# Edits to a nanobody against a Rhodococcus Asp23/Gls24 protein

The target was an Asp23/Gls24 family envelope stress response protein from Rhodococcus.

Target sequence: MNPGSAAQANAADLVVDAALSVPGVVGLHRGAFGEVATYLPGRRVEGVRLTDQLCAVHIVVRIPADLPAVADAVRVRVSPLVDVPVQVTIEDVHAGEREGAPS

Starting nanobody (VHH): EVQVVESGGGLVQPGGSLRLSCAASGFTSGSGNLVMGWYRQAPGNQHERVAIILPFDFTVYPDSVKGRFTISRDNAKNTGYLQMNSLKSEDTAVYYCAALRPRLDSPFYWGQGTQVTVSS

This is the structural model for those sequences.
Amino acid sequence: MNPGSAAQANAADLVVDAALSVPGVVGLHRGAFGEVATYLPGRRVEGVRLTDQLCAVHIVVRIPADLPAVADAVRVRVSPLVDVPVQVTIEDVHAGEREGAPS
Amino acid sequence: EVQVVESGGGLVQPGGSLRLSCAASGFTSGSGNLVMGWYRQAPGNQHERVAIILPFDFTVYPDSVKGRFTISRDNAKNTGYLQMNSLKSEDTAVYYCAALRPRLDSPFYWGQGTQVTVSS
């Protein structure tokens, strides 16, 4: 028996995996108004807008970092997953991890 | 048209190792750009992805198996592998291999599953 529908993937899901695989990428960003998403039956993939003309990927990067190099690495890893041009946007940067909350 | 068949499951003691294989067939060209993944389901639980290998052999693991499980593939044989080390009782599940060619709306092709049981 095949696994349930929760295991069924879309190319947008794989794009998220590829972006998160790049050192320095700490997350995807849904855009300032939540406009960066791919809508699928019953769900959406935030941070990736995948259409038949473009794959837009919006990321958050930890600094210090070579931002153009991080964006290029995301583009390289995403490109074989889709049949359309890939556009990577760094929406935000974070200076590091927050340690445990003080009491 | 694409078929995947898992093998290598079995009974093993905690701390032991197993290597699962995933034979993929029905591809009309080389498998270098396949995405392959391993999922597991224990009774009463949802499916959990435990490994995925992307083009250029980039891999992704959840924290629950990171450092213990390794996904790999042999493109000449159209075969993927999951090396599972330091097995724990909570790793007991049916393990499924999945494969796809990347494209806009590609479904995964799934195998029938192979049982892994970790029991003292």

The site comprised the target's N-terminal segment (Met1 to Ala9), a helical surface bearing Leu14, Asp17, Ala18 and Ser21, and a stretch running from helix into loop (Arg77 to Asp83). All structures were computed, as was every verdict on binding, and none was measured. Each candidate was made from the best design so far, the baseline, and compared with it. Residues were numbered sequentially along each chain rather than by an antibody scheme.

(1) P102M/F108V replaced a proline and an aromatic residue in the binder's CDR3. Their contacts were unknown, since the starting design could not be placed reliably on the target. In this variant, the predicted interaction was weakened, and the edits were dropped. Its placement was also uncertain, so no contacts explained the loss.

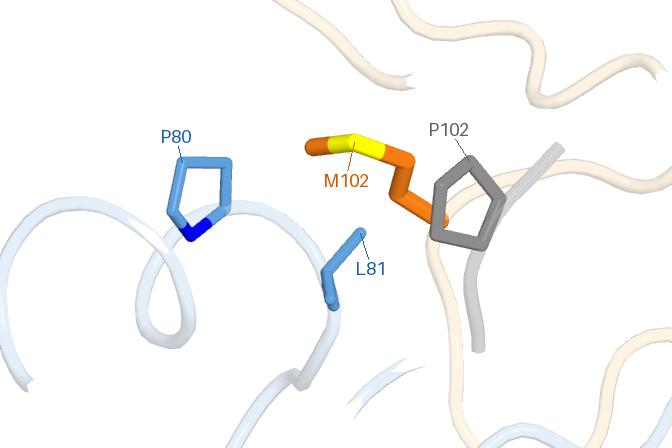
The P102M edit with target Pro80 and Leu81, showing the old side chain in gray, the new one in orange and target residues in blue. Each close-up shows one of several predicted models, with close polar atoms joined by dashes; the description keeps to bonds found in a majority of the models.

(2) L104V shortened a CDR3 leucine whose contacts were likewise unknown. Predicted affinity rose, and the candidate became the baseline. The binder now had a defined position on the target, although Val104 itself made no consistent contact. The benefit may have been indirect, perhaps through the conformation of the loop.

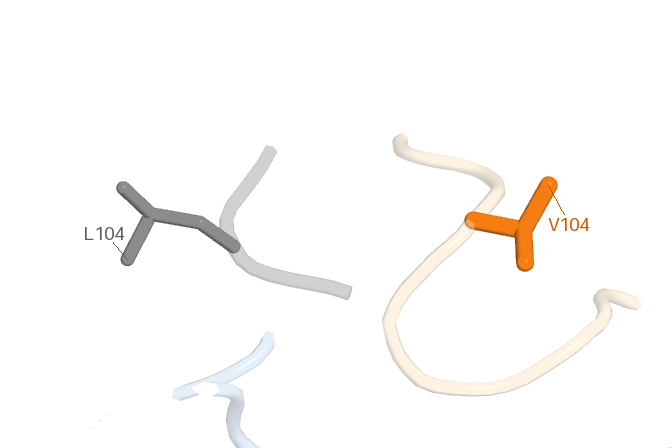
The L104V edit, with the earlier binder laid onto the candidate's pose and no target residue near enough to draw.

(3) R103K/P107Y altered CDR3, where Arg103 lay against target Pro80, Leu81, Val82 and Asp83, forming a salt bridge with the last, and Pro107 rested on target Gln8. After these edits, the binder was expected to hold the target more tightly than the baseline, and both were kept. Lys103 covered the same residues without the salt bridge, and Tyr107 still met Gln8. The contacts did not explain the gain, and neither edit could be credited alone.

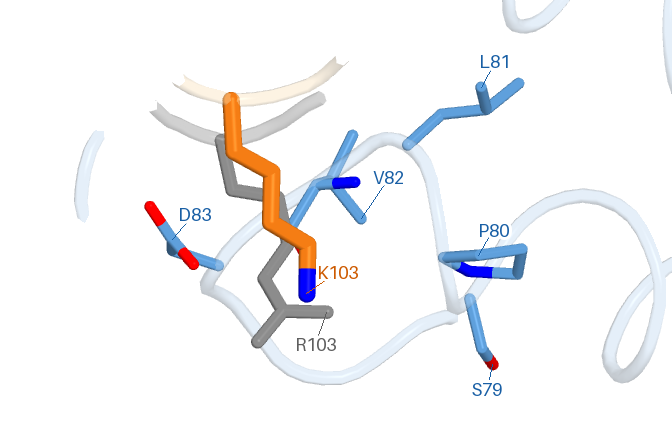
The R103K edit beside target residues Ser79 to Asp83.

(4) P55I/F56M/F58D/S106L mainly affected CDR2, where Pro55 contacted target Pro80 and Leu81, Phe56 met Pro80, and Phe58 lay against Arg77. Ser106 in CDR3 grazed target Ala9. The modelled interaction was greatly weakened, and the baseline stood. No dependable binding geometry emerged. Removing three rings that rested on the target plausibly cost more than an aspartate near Arg77 could return.

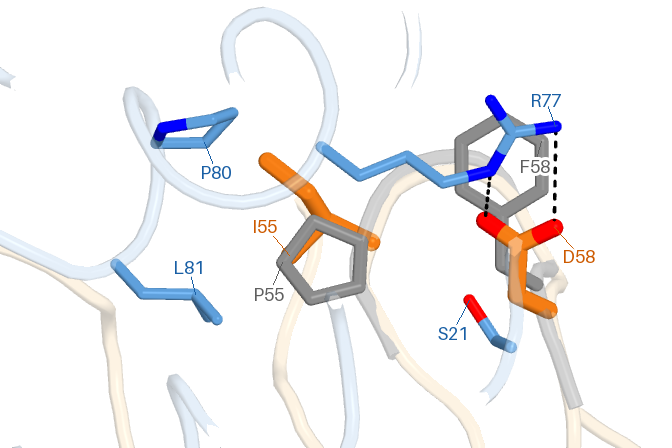
The F58D and P55I edits with target Ser21, Arg77, Pro80 and Leu81.

(5) S106N changed only the CDR3 serine that grazed target Ala9. Computed affinity held about steady, and the edit was not adopted. Asn106 made the same marginal contact, suggesting that either small polar side chain suited this edge of the interface.

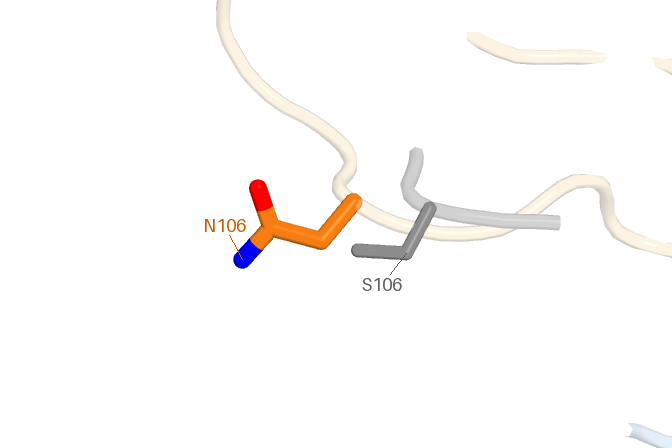
The S106N edit, with no target residue near enough to draw.

(6) F58Y added a hydroxyl to the CDR2 ring lying against target Arg77. The binder was predicted to hold on about as tightly as the baseline, which was retained. Tyr58 kept the Arg77 contact, and Val35 in CDR1 gained one with target Leu14. Either aromatic ring can lie along an arginine side chain, which probably accounted for the tolerance.

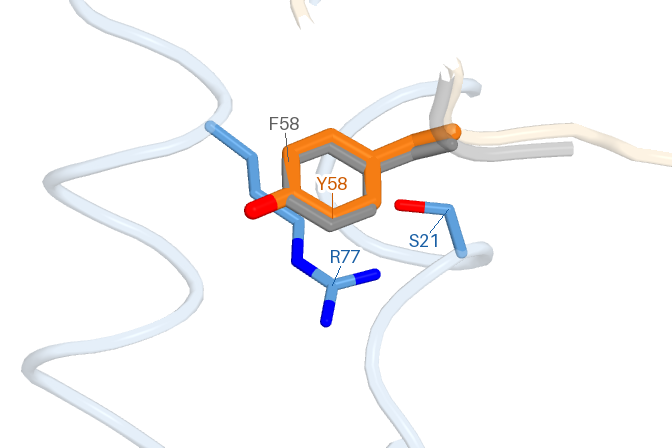
The F58Y edit with target Ser21 and Arg77.

(7) V60P/L100V replaced CDR2 Val60, which sat against target Asp17 and Ser21, and CDR3 Leu100, which touched target Leu14. In this variant, the computed interaction was much weaker, and both edits were discarded. The binder could no longer be placed with confidence. Proline may have distorted the CDR2 backbone, or the shorter valine may have fallen short of Leu14; the two effects were not separated.

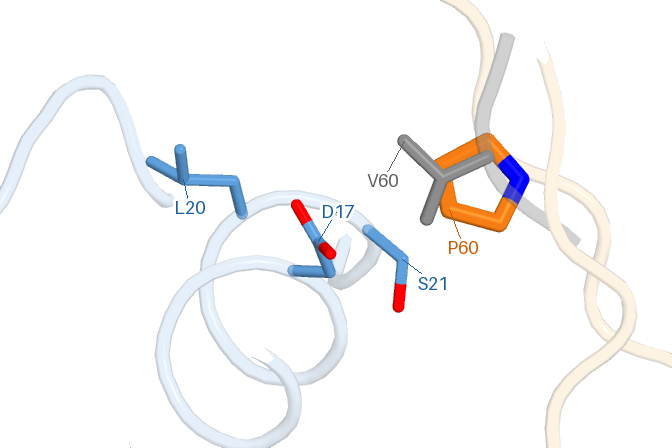
The V60P edit with target Asp17, Leu20 and Ser21.

(8) K103M removed the charge from the CDR3 residue spanning target Pro80 to Asp83. Predicted affinity fell, and lysine stayed. Met103 touched Val82 and Asp83 but lost Pro80 and Leu81, while binder Val35 picked up target Leu14. Because methionine is similar in size to lysine, the result suggested that a positive charge near Asp83 helped seat the side chain.

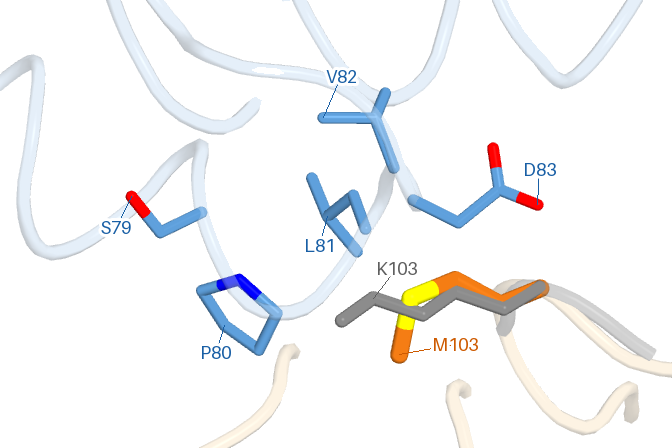
The K103M edit beside target residues Ser79 to Asp83.

(9) Y107D/F108Y changed adjacent CDR3 residues that rested on target Gln8 and Ala9, respectively. The binder was expected to grip the target more tightly, and this candidate became the baseline. Asp107 exchanged the Gln8 contact for a hydrogen bond to the Ala9 backbone, Tyr108 remained on Ala9, and framework Trp110 gained contact with target Gly4. Together, the edits appeared to improve the fit to the N-terminal segment.

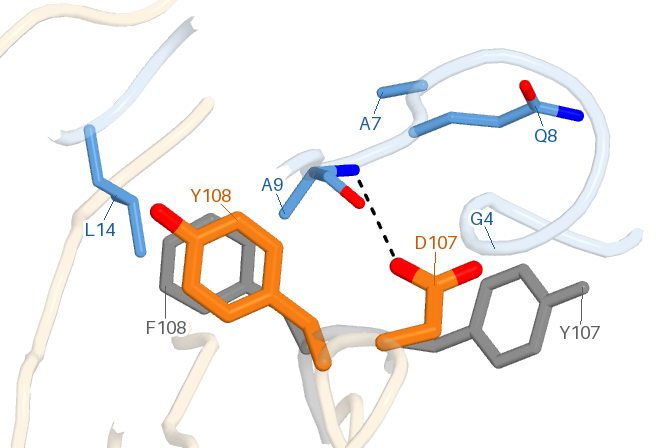
The Y107D and F108Y edits with target Gly4, Ala7, Gln8, Ala9 and Leu14.

(10) I52Y/K103R enlarged CDR2 Ile52, which touched target Asp17, and restored arginine at the CDR3 position covering target Pro80 to Asp83. The predicted interaction was sharply weakened, and the candidate was set aside. Yet Tyr52 reached target Leu14 and hydrogen-bonded to Asp17, while Arg103 formed a hydrogen bond to the Pro80 backbone and a salt bridge with Asp83. These contacts did not account for the loss, though crowding or the cost of burying polar groups might have contributed.

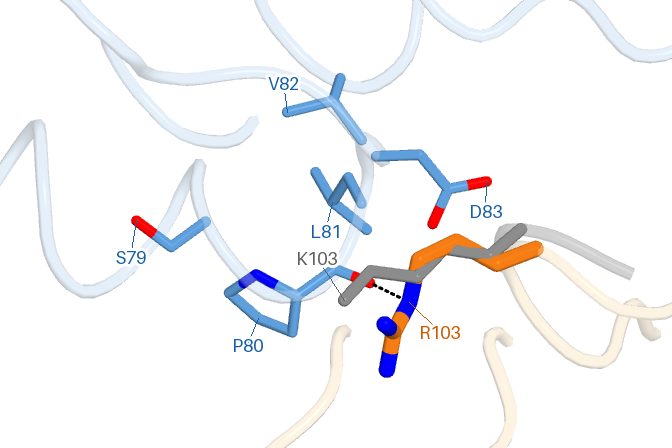
The K103R edit beside target residues Ser79 to Asp83.

(11) L54T/F56L modified CDR2, where Leu54 lay on target Asp17 and Ala18 and Phe56 now only brushed Pro80. Modelled affinity fell steeply, and neither edit was kept. The complex had no reliable arrangement. Since Phe56 made so little contact, the likelier cause was the smaller, more polar threonine covering the helix less well than leucine.

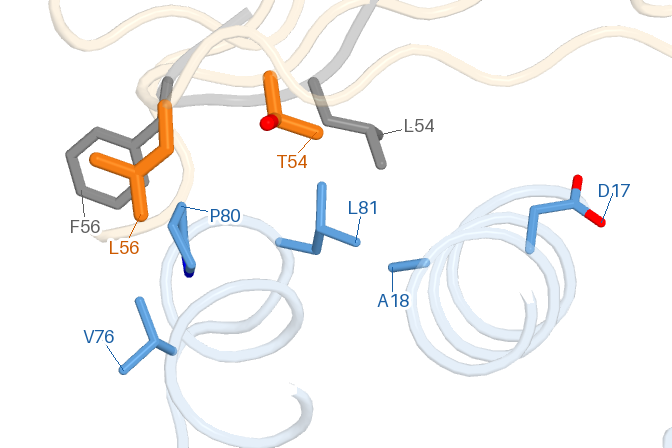
The L54T and F56L edits with target Asp17, Ala18, Val76, Pro80 and Leu81.

(12) F58Y was tried again on the updated baseline, with binder Phe58 still against target Arg77. The predicted hold on the target was about as tight as before, and the baseline was unchanged. Tyr58 again preserved the contact, implying that the hydroxyl added little by itself.

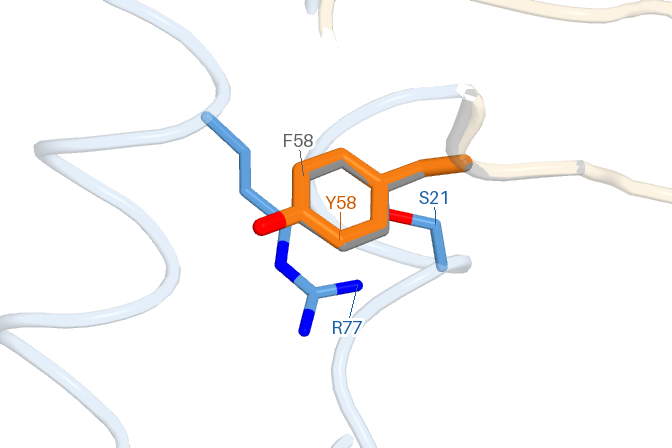
The F58Y edit next to target Ser21 and Arg77.

(13) F56G/F58Y/V104T/S106N spanned two binder loops. In CDR2, Phe56 brushed target Pro80 and Phe58 met Arg77; in CDR3, Val104 had no consistent partner and Ser106 grazed target Ala9. In this variant, the computed interaction was strengthened, and all four edits were carried forward. Gly56 and Thr104 made no lasting contact, while Tyr58 and Asn106 kept their predecessors' partners. Elsewhere, binder Tyr108 gained target Ala7, Leu100 lost target Leu14, and Asp107 lost its hydrogen bond to Ala9. F58Y and S106N had each been neutral alone, which pointed to the other edits or the combination, perhaps acting through loop shape.

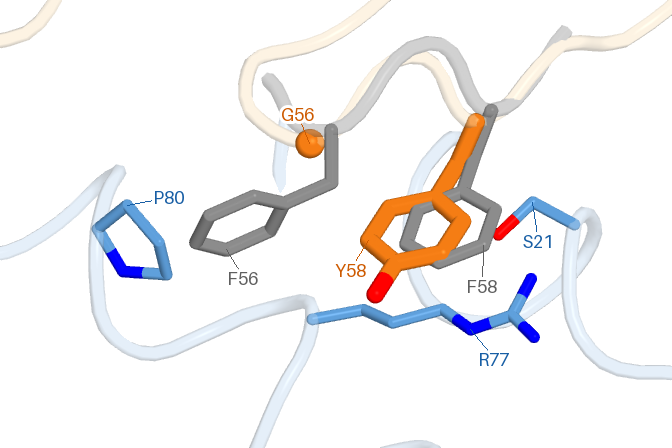
The F58Y and F56G edits with target Ser21, Arg77 and Pro80.

(14) I52K/V60E/K103Y/D107I redistributed the binder's charges. In CDR2, Ile52 and Val60 both touched target Asp17, and Val60 also met Ser21. In CDR3, Lys103 covered target Pro80 to Asp83, now with a salt bridge to Asp83, and Asp107 skimmed Gly4 and Ala9. Predicted affinity dropped far below the baseline's, and the candidate was rejected. It had no trustworthy placement. A glutamate near Asp17 and the loss of the charge facing Asp83 were both plausible causes.

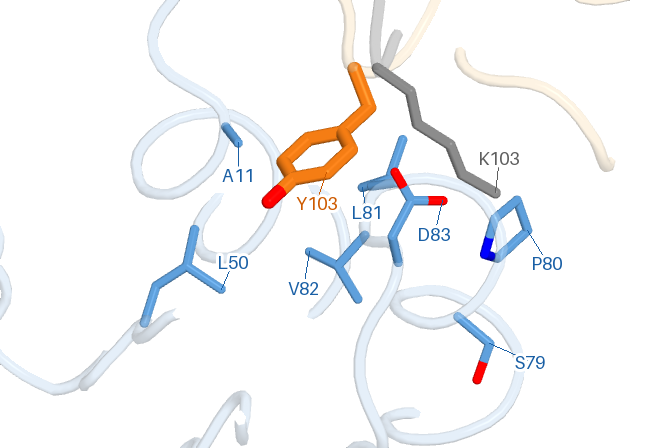
The K103Y edit, laid onto the earlier design's pose, with target Ala11, Leu50 and Ser79 to Asp83.

(15) D107N/Y108F neutralized CDR3 Asp107, which skimmed target Gly4 and Ala9, and removed the hydroxyl from Tyr108, which lay on target Ala7 and Ala9. The binder was expected to hold on more loosely than the baseline, and the edits were dropped. Asn107 grazed only Ala9 and Phe108 lost Ala7, although binder Leu100 regained target Leu14. The charge, the hydroxyl or both probably helped align CDR3 with the N-terminal segment.

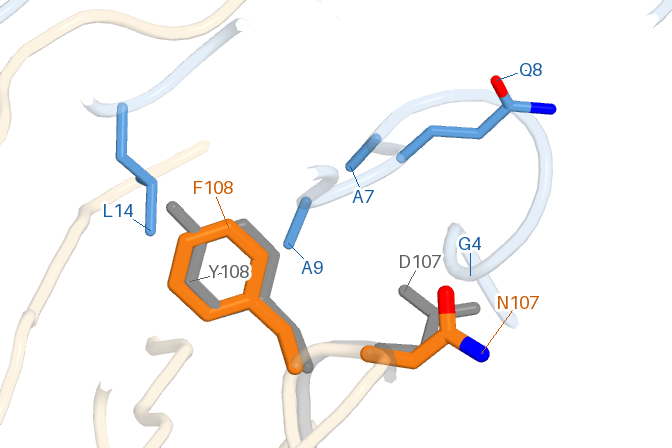
The Y108F and D107N edits with target Gly4, Ala7, Gln8, Ala9 and Leu14.

(16) L54Y put an aromatic ring in place of the CDR2 leucine on target Asp17 and Ala18. The modelled interaction was severely weakened, so leucine remained. No confident placement was found. Tyrosine was probably too bulky or too polar for a patch of helix that accommodated a medium-sized aliphatic side chain.

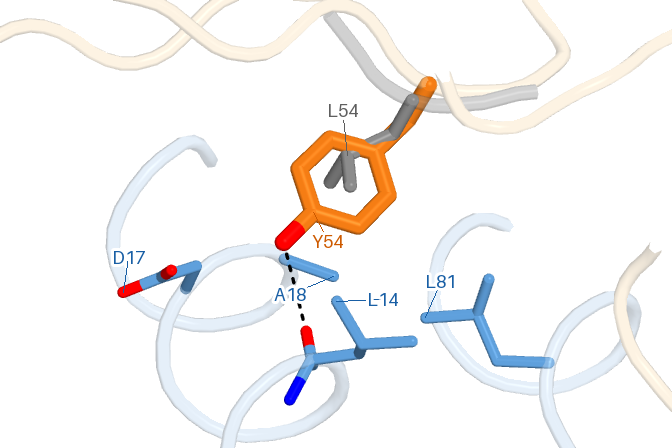
The L54Y edit with target Leu14, Asp17, Ala18 and Leu81.

(17) V35Y/I52F/Y58A/L100K involved all three CDRs, at residues touching target Leu14, Asp17, Arg77 and Ala9, respectively. Computed affinity fell markedly, and the baseline was kept. The binder's position became uncertain. Added bulk against the helix, loss of the ring beside Arg77 and a charge at a nonpolar contact could each have contributed.

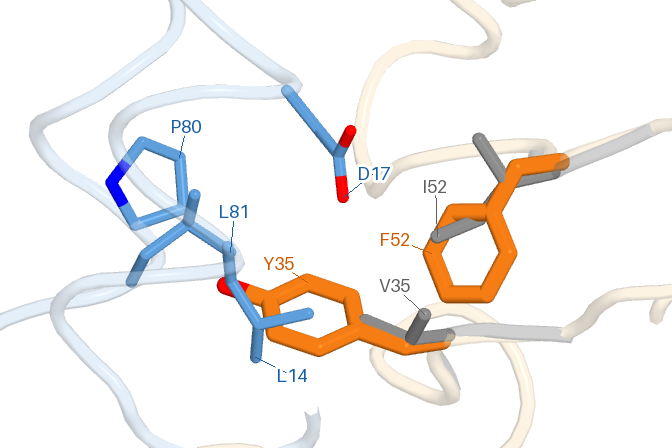
The V35Y and I52F edits, laid onto the earlier design's pose, with target Leu14, Asp17, Pro80 and Leu81.

Candidate 13 was the best design overall, differing from the start by F56G/F58Y/R103K/L104T/S106N/P107D/F108Y. It was predicted to bind far better than the starting nanobody, through a confidently modelled interface.

Final sequence: EVQVVESGGGLVQPGGSLRLSCAASGFTSGSGNLVMGWYRQAPGNQHERVAIILPGDYTVYPDSVKGRFTISRDNAKNTGYLQMNSLKSEDTAVYYCAALRPKTDNDYYWGQGTQVTVSS

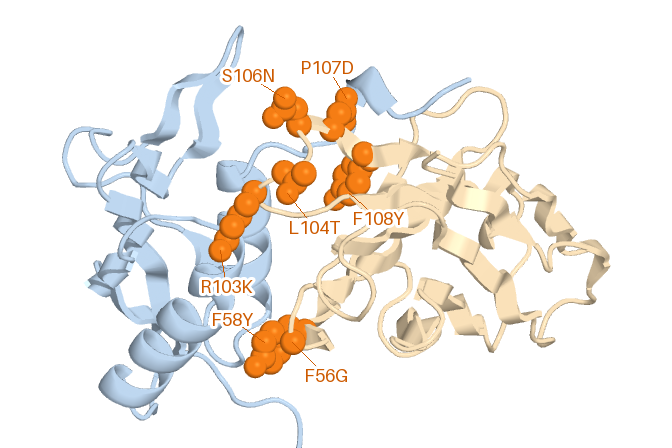
The whole final complex, with the target in pale blue, the binder in pale orange and side chains that differ from the start as orange spheres.

Against the target's Leu14 to Ser21 surface, the predictions favored compact aliphatic side chains: binder Val35, Ile52, Leu54 and Val60. Every candidate that put an aromatic, polar, charged or proline residue there fared much worse, although only position 54 was tested alone. Along target Arg77 to Asp83, they favored phenylalanine or tyrosine at binder position 58 and lysine at 103, with binder Pro55 and Pro102 resting on Leu81.

At the target's N-terminal segment, the favored binder pair was Asp107 and Tyr108, supported by Leu100 and framework Tyr39, His47, Tyr96 and Trp110. Framework Arg49 added a salt bridge to target Asp17, but no framework residue was varied. Binder positions 56, 104 and 106 made little contact and accepted small or polar residues. The predictions argued against crowding the helix, removing the ring at 58 or neutralizing 103, and added hydrogen bonds did not guarantee a better design.